The target was a DUF2383 domain-containing protein from Rhodobacterales, or possibly one domain of it. Its binding site was a largely helical surface, where a hydrophobic patch was bordered by polar and charged side chains. The binder was a helical miniprotein of 74 residues. All structures and changes in binding described here came from computation, not experiment.

Target sequence: MTAPADLNHTTDAIDAVSKVTTDVADVMDGYAAMLDRAEDDLKPFIERLHILHSTHLVALKPHLDTIGGNSSQTGSAMGYVHQAVATVRDWVGKLDASALPQIADGEEMIVDSYTEAVQATKPNTPINLLLDEQRSALRAQIAVLKA

Starting binder sequence: PELTASELRRRAAESGGKSTRRRAELSRKAPPALRRFSRQLRKAVKSGAISPETADFAERWFSPFLKAIIESAN

Structure prediction before any mutation:
Amino acid sequence: MTAPADLNHTTDAIDAVSKVTTDVADVMDGYAAMLDRAEDDLKPFIERLHILHSTHLVALKPHLDTIGGNSSQTGSAMGYVHQAVATVRDWVGKLDASALPQIADGEEMIVDSYTEAVQATKPNTPINLLLDEQRSALRAQIAVLKA
Amino acid sequence: PELTASELRRRAAESGGKSTRRRAELSRKAPPALRRFSRQLRKAVKSGAISPETADFAERWFSPFLKAIIESAN
Repeated sequence: MTAPADLNHTTDAIDAVSKVTTDVADVMDGYAAMLDRAEDDLKPFIERLHILHSTHLVALKPHLDTIGGNSSQTGSAMGYVHQAVATVRDWVGKLDASALPQIADGEEMIVDSYTEAVQATKPNTPINLLLDEQRSALRAQIAVLKA
Repeated sequence: PELTASELRRRAAESGGKSTRRRAELSRKAPPALRRFSRQLRKAVKSGAISPETADFAERWFSPFLKAIIESAN
């Protein structure tokens, strides 16, 4: 019997889970800042992605803490991303649906972060199963963005 | 939504003709904004405020998104 499933994760696993948690937090803040500039047709897509990442972040934080990470240090780029998004809002009119392919490409970067975390965590532990589930939900949304 | 992402993109492209001058103006403004964002992230890494990995993700994620906002008029 090894130690309890979540207590026996390596530093590499903790780092990978911390990374995807930070990326999700940063992207969530990016979308929140952009909603005021979205055309009505685009808004439902951005709102769903914002809610998805928000929901994913809430679930990830306690698992990160359980495996020995520090969920209070997630989102370290949030201030810079938020400031950059605000600057863009001053320069562009409304976002329309032609931005959807680039949004999908950006979400693929999050899928990559999830994939690294899935590979770094122990199979079938609570965090590993959560990461795989969240990655699958994100992939489904990317398919909607590309449809 | 009842309309697919592809249909919404097509409708957005069809309306873009009115925004040709605005599109050109946005294209001129996007590279300086991207350079300023990149500079801010590099300074933050140098000062230790964020990790190089975090800065790399933020730059890679936001730069294509900013470019896509500009190209949404295309």

The binder's third helix laid Phe57, Trp61, Phe62 and Phe65 across the patch. Its second helix met the target's Tyr80 and Trp91, and its first reached the target's Phe45 and C-terminus. Each mutant was built on, and compared with, the best binder so far, called the working design.

The first mutant combined Arg22 to Trp, Pro64 to Ala and Ala68 to Gln. Arg22 had no stable contact, while Pro64 and Ala68 grazed the target's Gln102. With these substitutions, the binder was expected to bind less tightly. No reliable bound structure emerged, leaving the cause unknown.

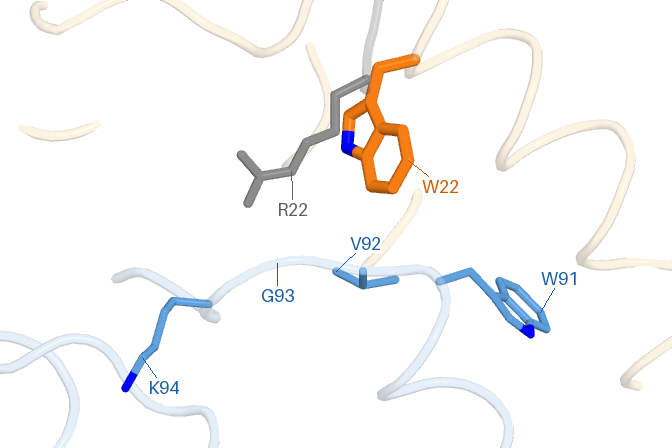
Arg22 to Trp near the target's Trp91 to Lys94, with old side chains in gray, new ones in orange and target residues in blue. The close-ups each come from a single predicted structure, whose polar contacts are dashed; the text goes by what most predictions agree on, which may be fewer bonds.

Gln40 to Ser, Arg60 to Gln and Ala68 to Lys altered residues that had brushed the target's Tyr80, rested on its Met109 and grazed its Gln102, respectively. Predicted binding improved, and this mutant became the working design. Ser40 and Gln60 kept the same partners, whereas Lys68 lay against the target's Leu95, Ser98 and Ala99 and hydrogen-bonded to Ser98. Lysine's long stem and polar tip plausibly suited this mixed surface, although its contribution was not isolated.

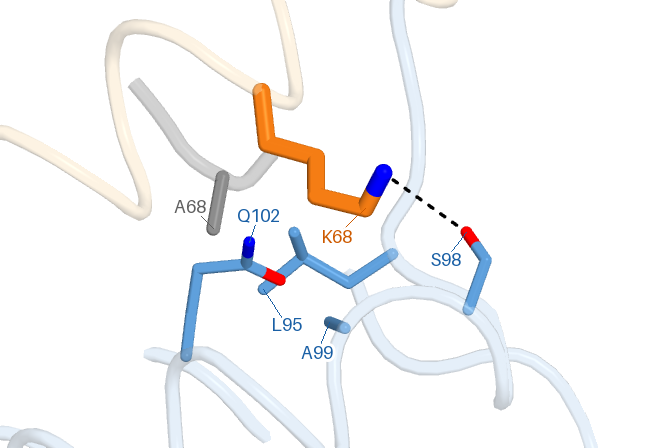
Ala68 to Lys beside the target's Leu95, Ser98, Ala99 and Gln102.

Leu3 to Pro and Ala12 to Val, at positions without steady contacts, accompanied Ile69 to Val, which shortened a side chain lying on the target's Gly93 and Leu95. The set was expected to lower affinity sharply. The complex could not be modelled with confidence, so no single substitution could be blamed.

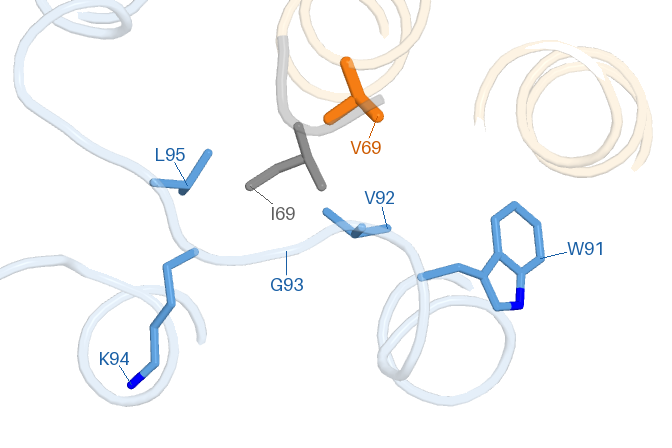
Ile69 to Val beside the target's Trp91 to Leu95.

Thr54 to Trp was paired with Phe57 to Asn. Thr54 had lightly touched the target around Thr22 and Ala77, and Phe57 had covered its Asp23, Val27, Met109 and Ile110. With the pair introduced, predicted affinity fell steeply, and no dependable pose remained. A small amide was probably a poor cover for that mostly nonpolar surface, and the bulky tryptophan may have crowded its neighbours.

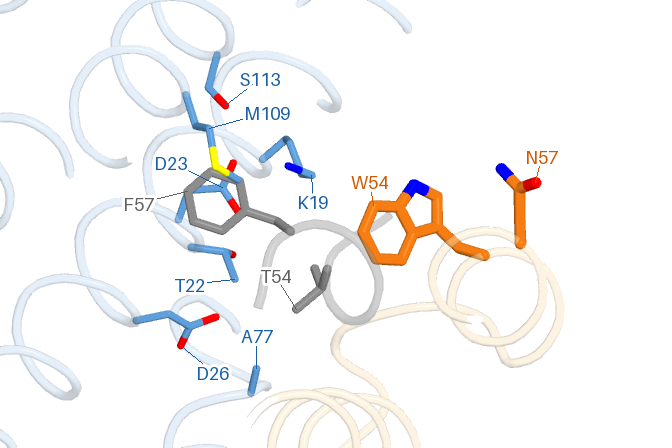
Thr54 to Trp and Phe57 to Asn, overlaid on the earlier design's pose, near the target's Thr22, Asp23, Ala77 and Met109.

Another mutant carried Lys67 to Gln, Lys68 to Ala and Ile69 to Val. Lys67 had no regular partner, while Lys68 and Ile69 both touched the target's Leu95, and Lys68 also bonded to its Ser98. The binder was expected to bind far less tightly. Its placement was uncertain, but trimming adjacent contacting side chains may have left this end of the helix too little support.

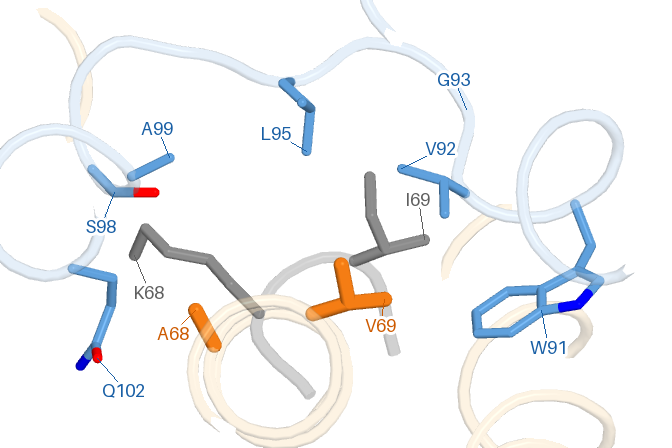
Lys68 to Ala and Ile69 to Val near the target's Val92, Leu95, Ser98 and Ala99.

Pro64 to Leu was combined with Lys68 to Ala. The proline had only skimmed the target's Gln102, and the lysine had held its Leu95, Ser98 and Ala99. Modelled binding improved greatly, and this mutant became the working design. Leu64 rested against the target's Asp105, and Ala68 against its Ala99 and Gln102. Farther away, the binder's Lys18 formed a salt bridge with the target's Asp96 and its Arg22 bonded to the backbone of the target's Trp91, although the binder's Trp61 lost some packing. Proline lacks the backbone hydrogen that a helix needs for bonding, so leucine may have regularized the helix as well as adding contact surface.

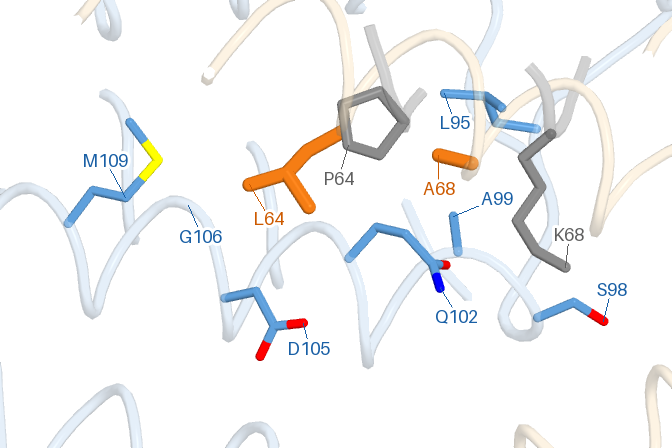
Pro64 to Leu and Lys68 to Ala near the target's Ser98, Ala99, Gln102 and Asp105.

Arg11 to Gln, Phe57 to Gln and Leu66 to Ile came next. Arg11 had formed a salt bridge with the target's Asp41, Phe57 had covered the surface around its Val27 and Ile110, and Leu66 had touched its Val88 and Trp91. These substitutions were expected to lower affinity. Gln11 had no partner, Gln57 met only the target's Ala77, and Ile66 kept only Trp91. Lost charge pairing and thinner hydrophobic packing could both have contributed.

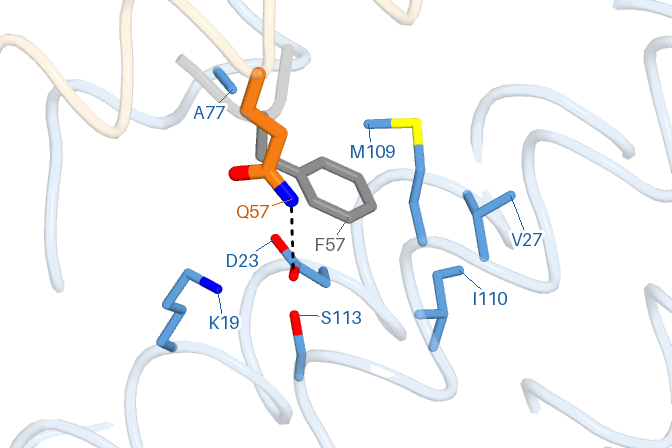
Phe57 to Gln among the target's Asp23, Val27, Ala77, Met109 and Ile110.

Ala44 to Leu, Ala68 to Pro and Glu71 to Lys replaced residues lying against the target's Tyr80, its Ala99 and Gln102, and its Ser98, respectively. With these introduced, computed affinity dropped sharply. No credible complex was obtained. Proline may have distorted the binding helix, though added bulk at position 44 or the reversed charge could also have mattered.

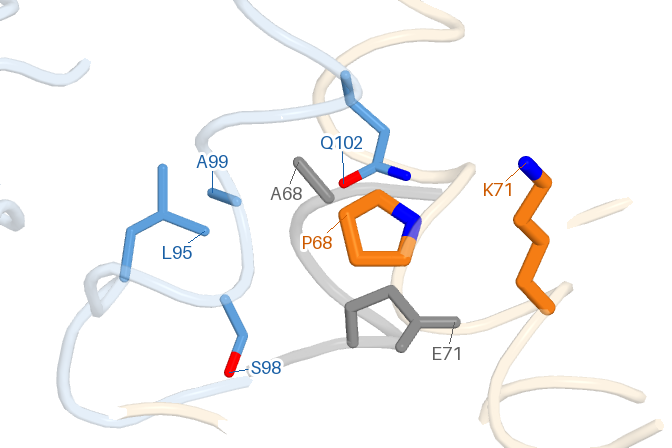
Ala68 to Pro and Glu71 to Lys, overlaid on the earlier design's pose, near the target's Leu95, Ser98, Ala99 and Gln102.

Ser40 to Gln and Gln60 to Arg were joined by Ile69 to Val. Ser40 had skimmed the target's Tyr80, Gln60 had lain on its Met109, and Ile69 now sat on its Val88, Trp91 and Val92. The mutant was expected to bind about as tightly, and the working design was retained. Gln40 brushed the target's Tyr80 and Gln83, Arg60 kept Met109, and Val69 exchanged Val88 for Leu95. In this background, either branched hydrophobic residue apparently served at position 69.

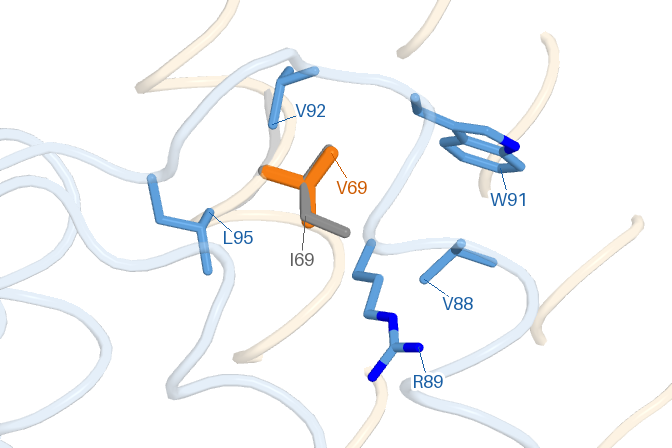
Ile69 to Val beside the target's Val88, Trp91, Val92 and Leu95.

Arg9 to Tyr, Lys18 to Asp and Lys67 to Ser each removed a positive charge. Arg9 had lain along the target's Ala97, Leu100 and Pro101, Lys18 had paired with its Asp96, and Lys67 had leaned on its Gln102. Predicted binding deteriorated. Tyr9 and Asp18 found no lasting partners, Ser67 hardly reached Gln102, and the binder's Ala5 and Ser6 lost contacts with the target's Phe45 and C-terminus. The first helix seemed to have loosened, and aspartate was presumably a poor neighbour for the acidic Asp96.

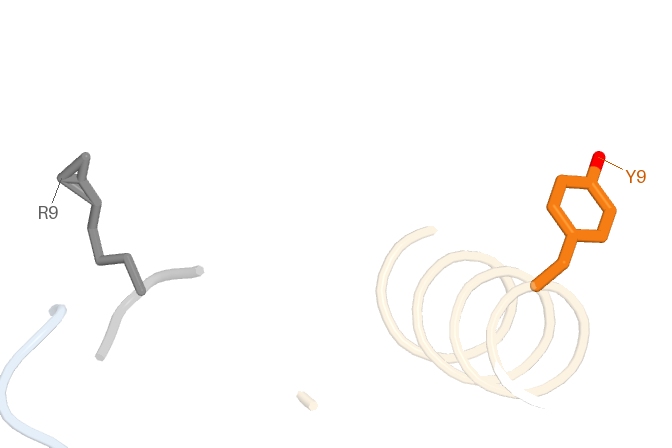
Arg9 to Tyr, with the old binder overlaid on the new pose and no target residue near enough to be drawn.

Ser15 to Arg, at a position with no steady contact, was combined with Ser40 to Gln beside the target's Tyr80 and Ile69 to Val beside its Val88, Trp91 and Val92. The combination was expected to leave affinity essentially intact. Arg15 formed salt bridges with the target's Glu39 and Asp96, Gln40 settled on Tyr80, and Val69 again reached Leu95. The new ion pairs brought no evident gain, perhaps because exposed charges interact nearly as well with water.

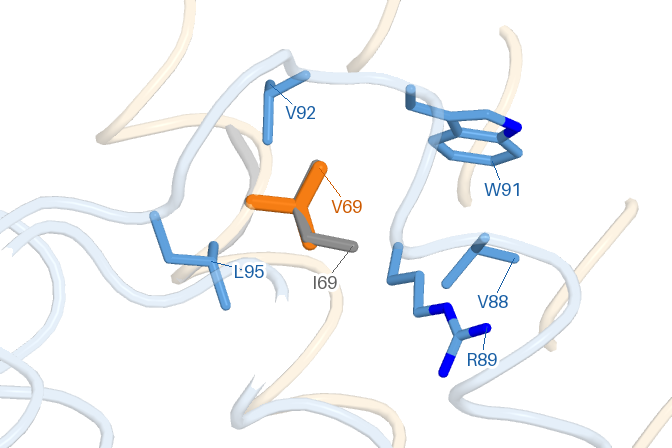
Ile69 to Val near the target's Val88, Arg89, Trp91, Val92 and Leu95.

Ser40 to Gln and Gln60 to Arg were then made on their own, next to the target's Tyr80 and Met109. With both introduced, predicted affinity held steady. Gln40 lay on Tyr80 and Arg60 on Met109. This mutant differed from the starting binder only by Leu64, which indicated that Pro64 to Leu accounted for most of the predicted gain so far.

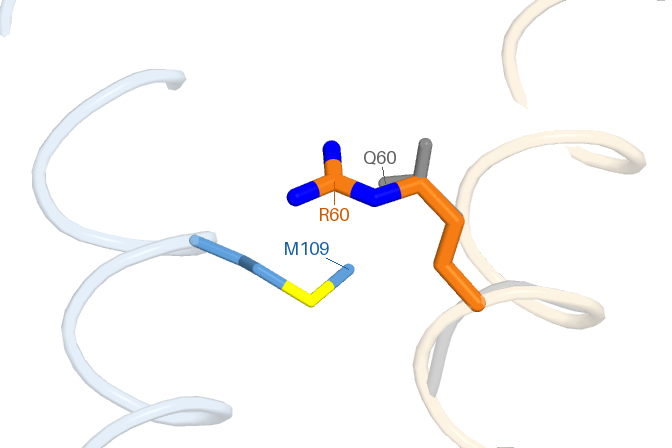
Gln60 to Arg beside the target's Met109.

Ala5 to Val and Phe37 to Tyr enlarged residues that had touched, respectively, the target's Phe45 and Leu145 and its Tyr80, Val81 and Ala84. The binder was expected to bind less tightly. Val5 added the target's Leu100, but the binder's Arg9 lost it. Tyr37 hydrogen-bonded to the backbone of the target's Tyr80 while giving up Val81. The new contacts may simply have displaced better ones.

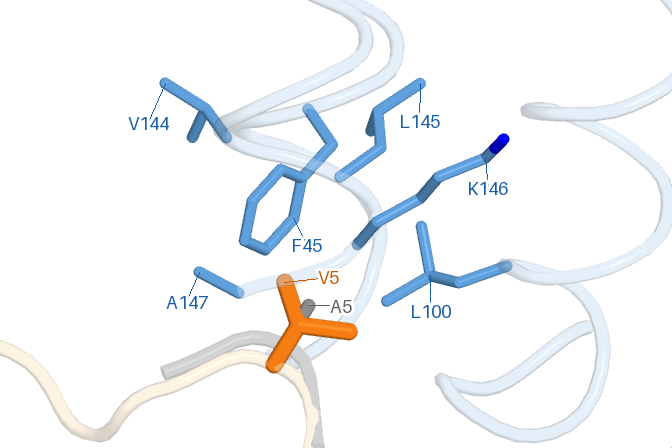
Ala5 to Val among the target's Phe45, Leu100 and Val144 to Ala147.

Ala30 to Glu was paired with Phe62 to Tyr. Ala30 had grazed the target's Trp91, and Phe62 had rested on its Ala84 and Val88. Computed binding deteriorated markedly. Glu30 had no stable partner, Tyr62 kept only Ala84, and the salt bridge from the binder's Lys18 to the target's Asp96 disappeared. A hydroxyl and a carboxylate are costly to place against nonpolar surfaces, and either might have shifted the binder.

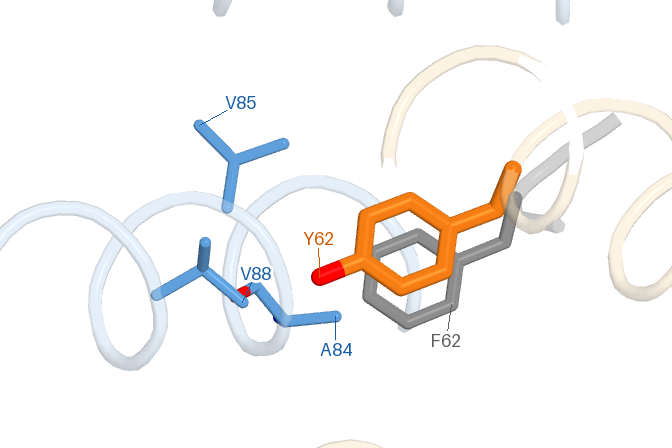
Phe62 to Tyr beside the target's Ala84, Val85 and Val88.

Ser40 to Gln, Lys67 to Gln and Ile69 to Val changed residues facing the target's Tyr80, its Gln102 and the surface around its Trp91, respectively. They were expected to leave affinity about the same. Gln40 grazed Tyr80, Gln67 still leaned on Gln102, and Val69 met the target's Trp91, Val92 and Leu95. Position 67 apparently did not require a charge.

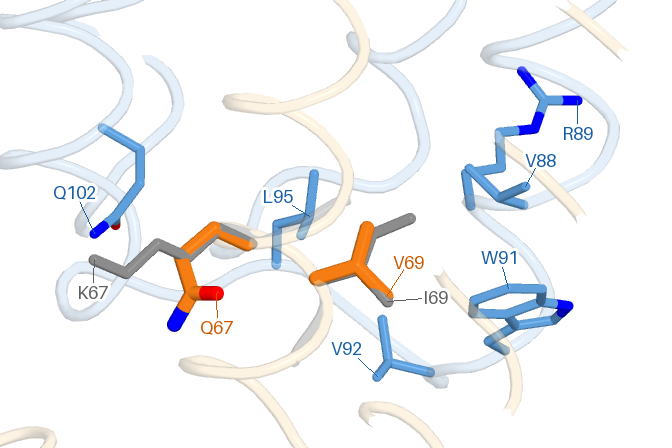
Lys67 to Gln and Ile69 to Val near the target's Trp91, Val92, Leu95 and Gln102.

Ala5 to Val, against the target's Phe45 and Leu145, was combined with Ser72 to Glu. The serine had touched the target's Leu95 and hydrogen-bonded to both the backbone and side chain of its Asp96. With these introduced, predicted affinity fell steeply. Val5 again took over the target's Leu100 from the binder's Arg9. Glu72 kept the backbone bond but placed a negative charge close to Asp96, which also lost its salt bridge with the binder's Lys18. Repulsion was a likely cause, although Val5 may have shared the blame.

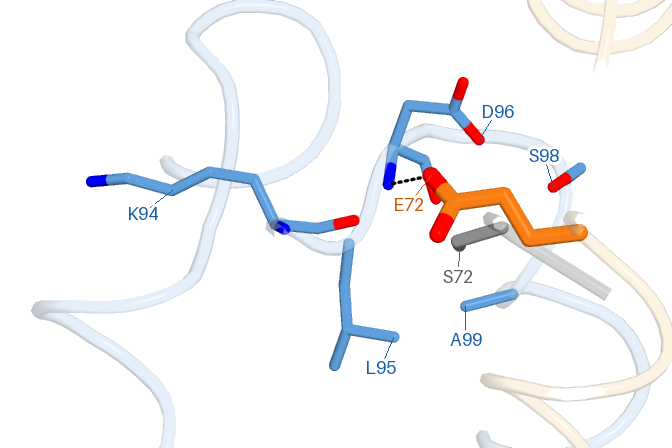
Ser72 to Glu near the target's Lys94, Leu95, Asp96 and Ser98.

Arg11 to Tyr and Leu66 to Phe replaced the partner of the target's Asp41 and a residue lying on its Val88 and Trp91. The binder was expected to bind less tightly. Tyr11 made no steady contact. Phe66 kept both partners, but the binder's Trp61 lost the target's Val27 and Tyr31. The missing salt bridge, or displacement of the helix by the larger ring, could have explained the decline.

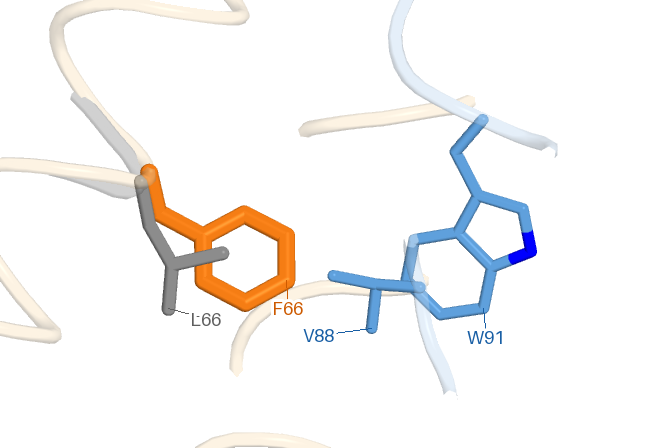
Leu66 to Phe beside the target's Val88 and Trp91.

The best design overall therefore carried Gln40 to Ser, Arg60 to Gln and Pro64 to Leu, with position 68 returned to alanine. Its interface was modelled with confidence, and it was predicted to bind far more tightly than the starting binder.

Final binder sequence: PELTASELRRRAAESGGKSTRRRAELSRKAPPALRRFSRSLRKAVKSGAISPETADFAEQWFSLFLKAIIESAN

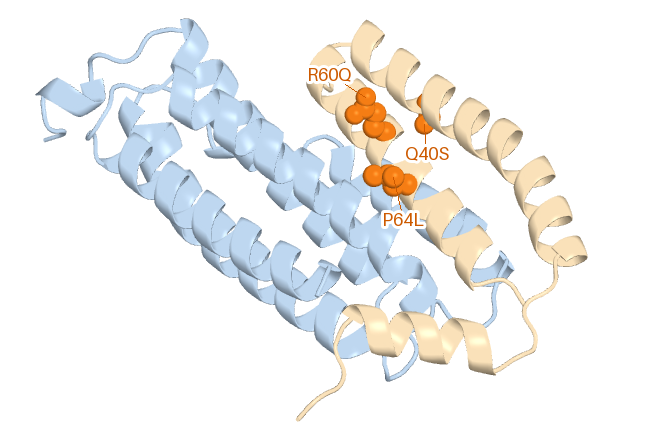
The final complex, with the target in pale blue, the binder in pale orange and side chains differing from the start as orange spheres.

The predictions favored a binder that covered the target's hydrophobic patch, from Val27 and Ile110 across to Val88 and Trp91, with an aromatic row of Phe57, Trp61, Phe62 and Phe65, supported by Phe37 and Leu66. The clearest preference was for leucine over proline at binder position 64, where alanine, tried only in combination and in a poorer mutant, showed no such benefit. With Leu64 present, position 69 accepted isoleucine or valine, and positions 40, 60 and 67 tolerated the polar exchanges made in otherwise conservative mutants. Around the rim, the favored arrangement had the binder's small Ala5 and long Arg9 near the target's C-terminal helix and Leu100, Arg11 paired with the target's Asp41, and Lys18 and Ser72 meeting its Asp96. The features to avoid, inferred from combined substitutions, were amides at position 57, tyrosine at 37 or 62, extra bulk at 5, proline within the third helix, and acidic side chains near the target's Asp96.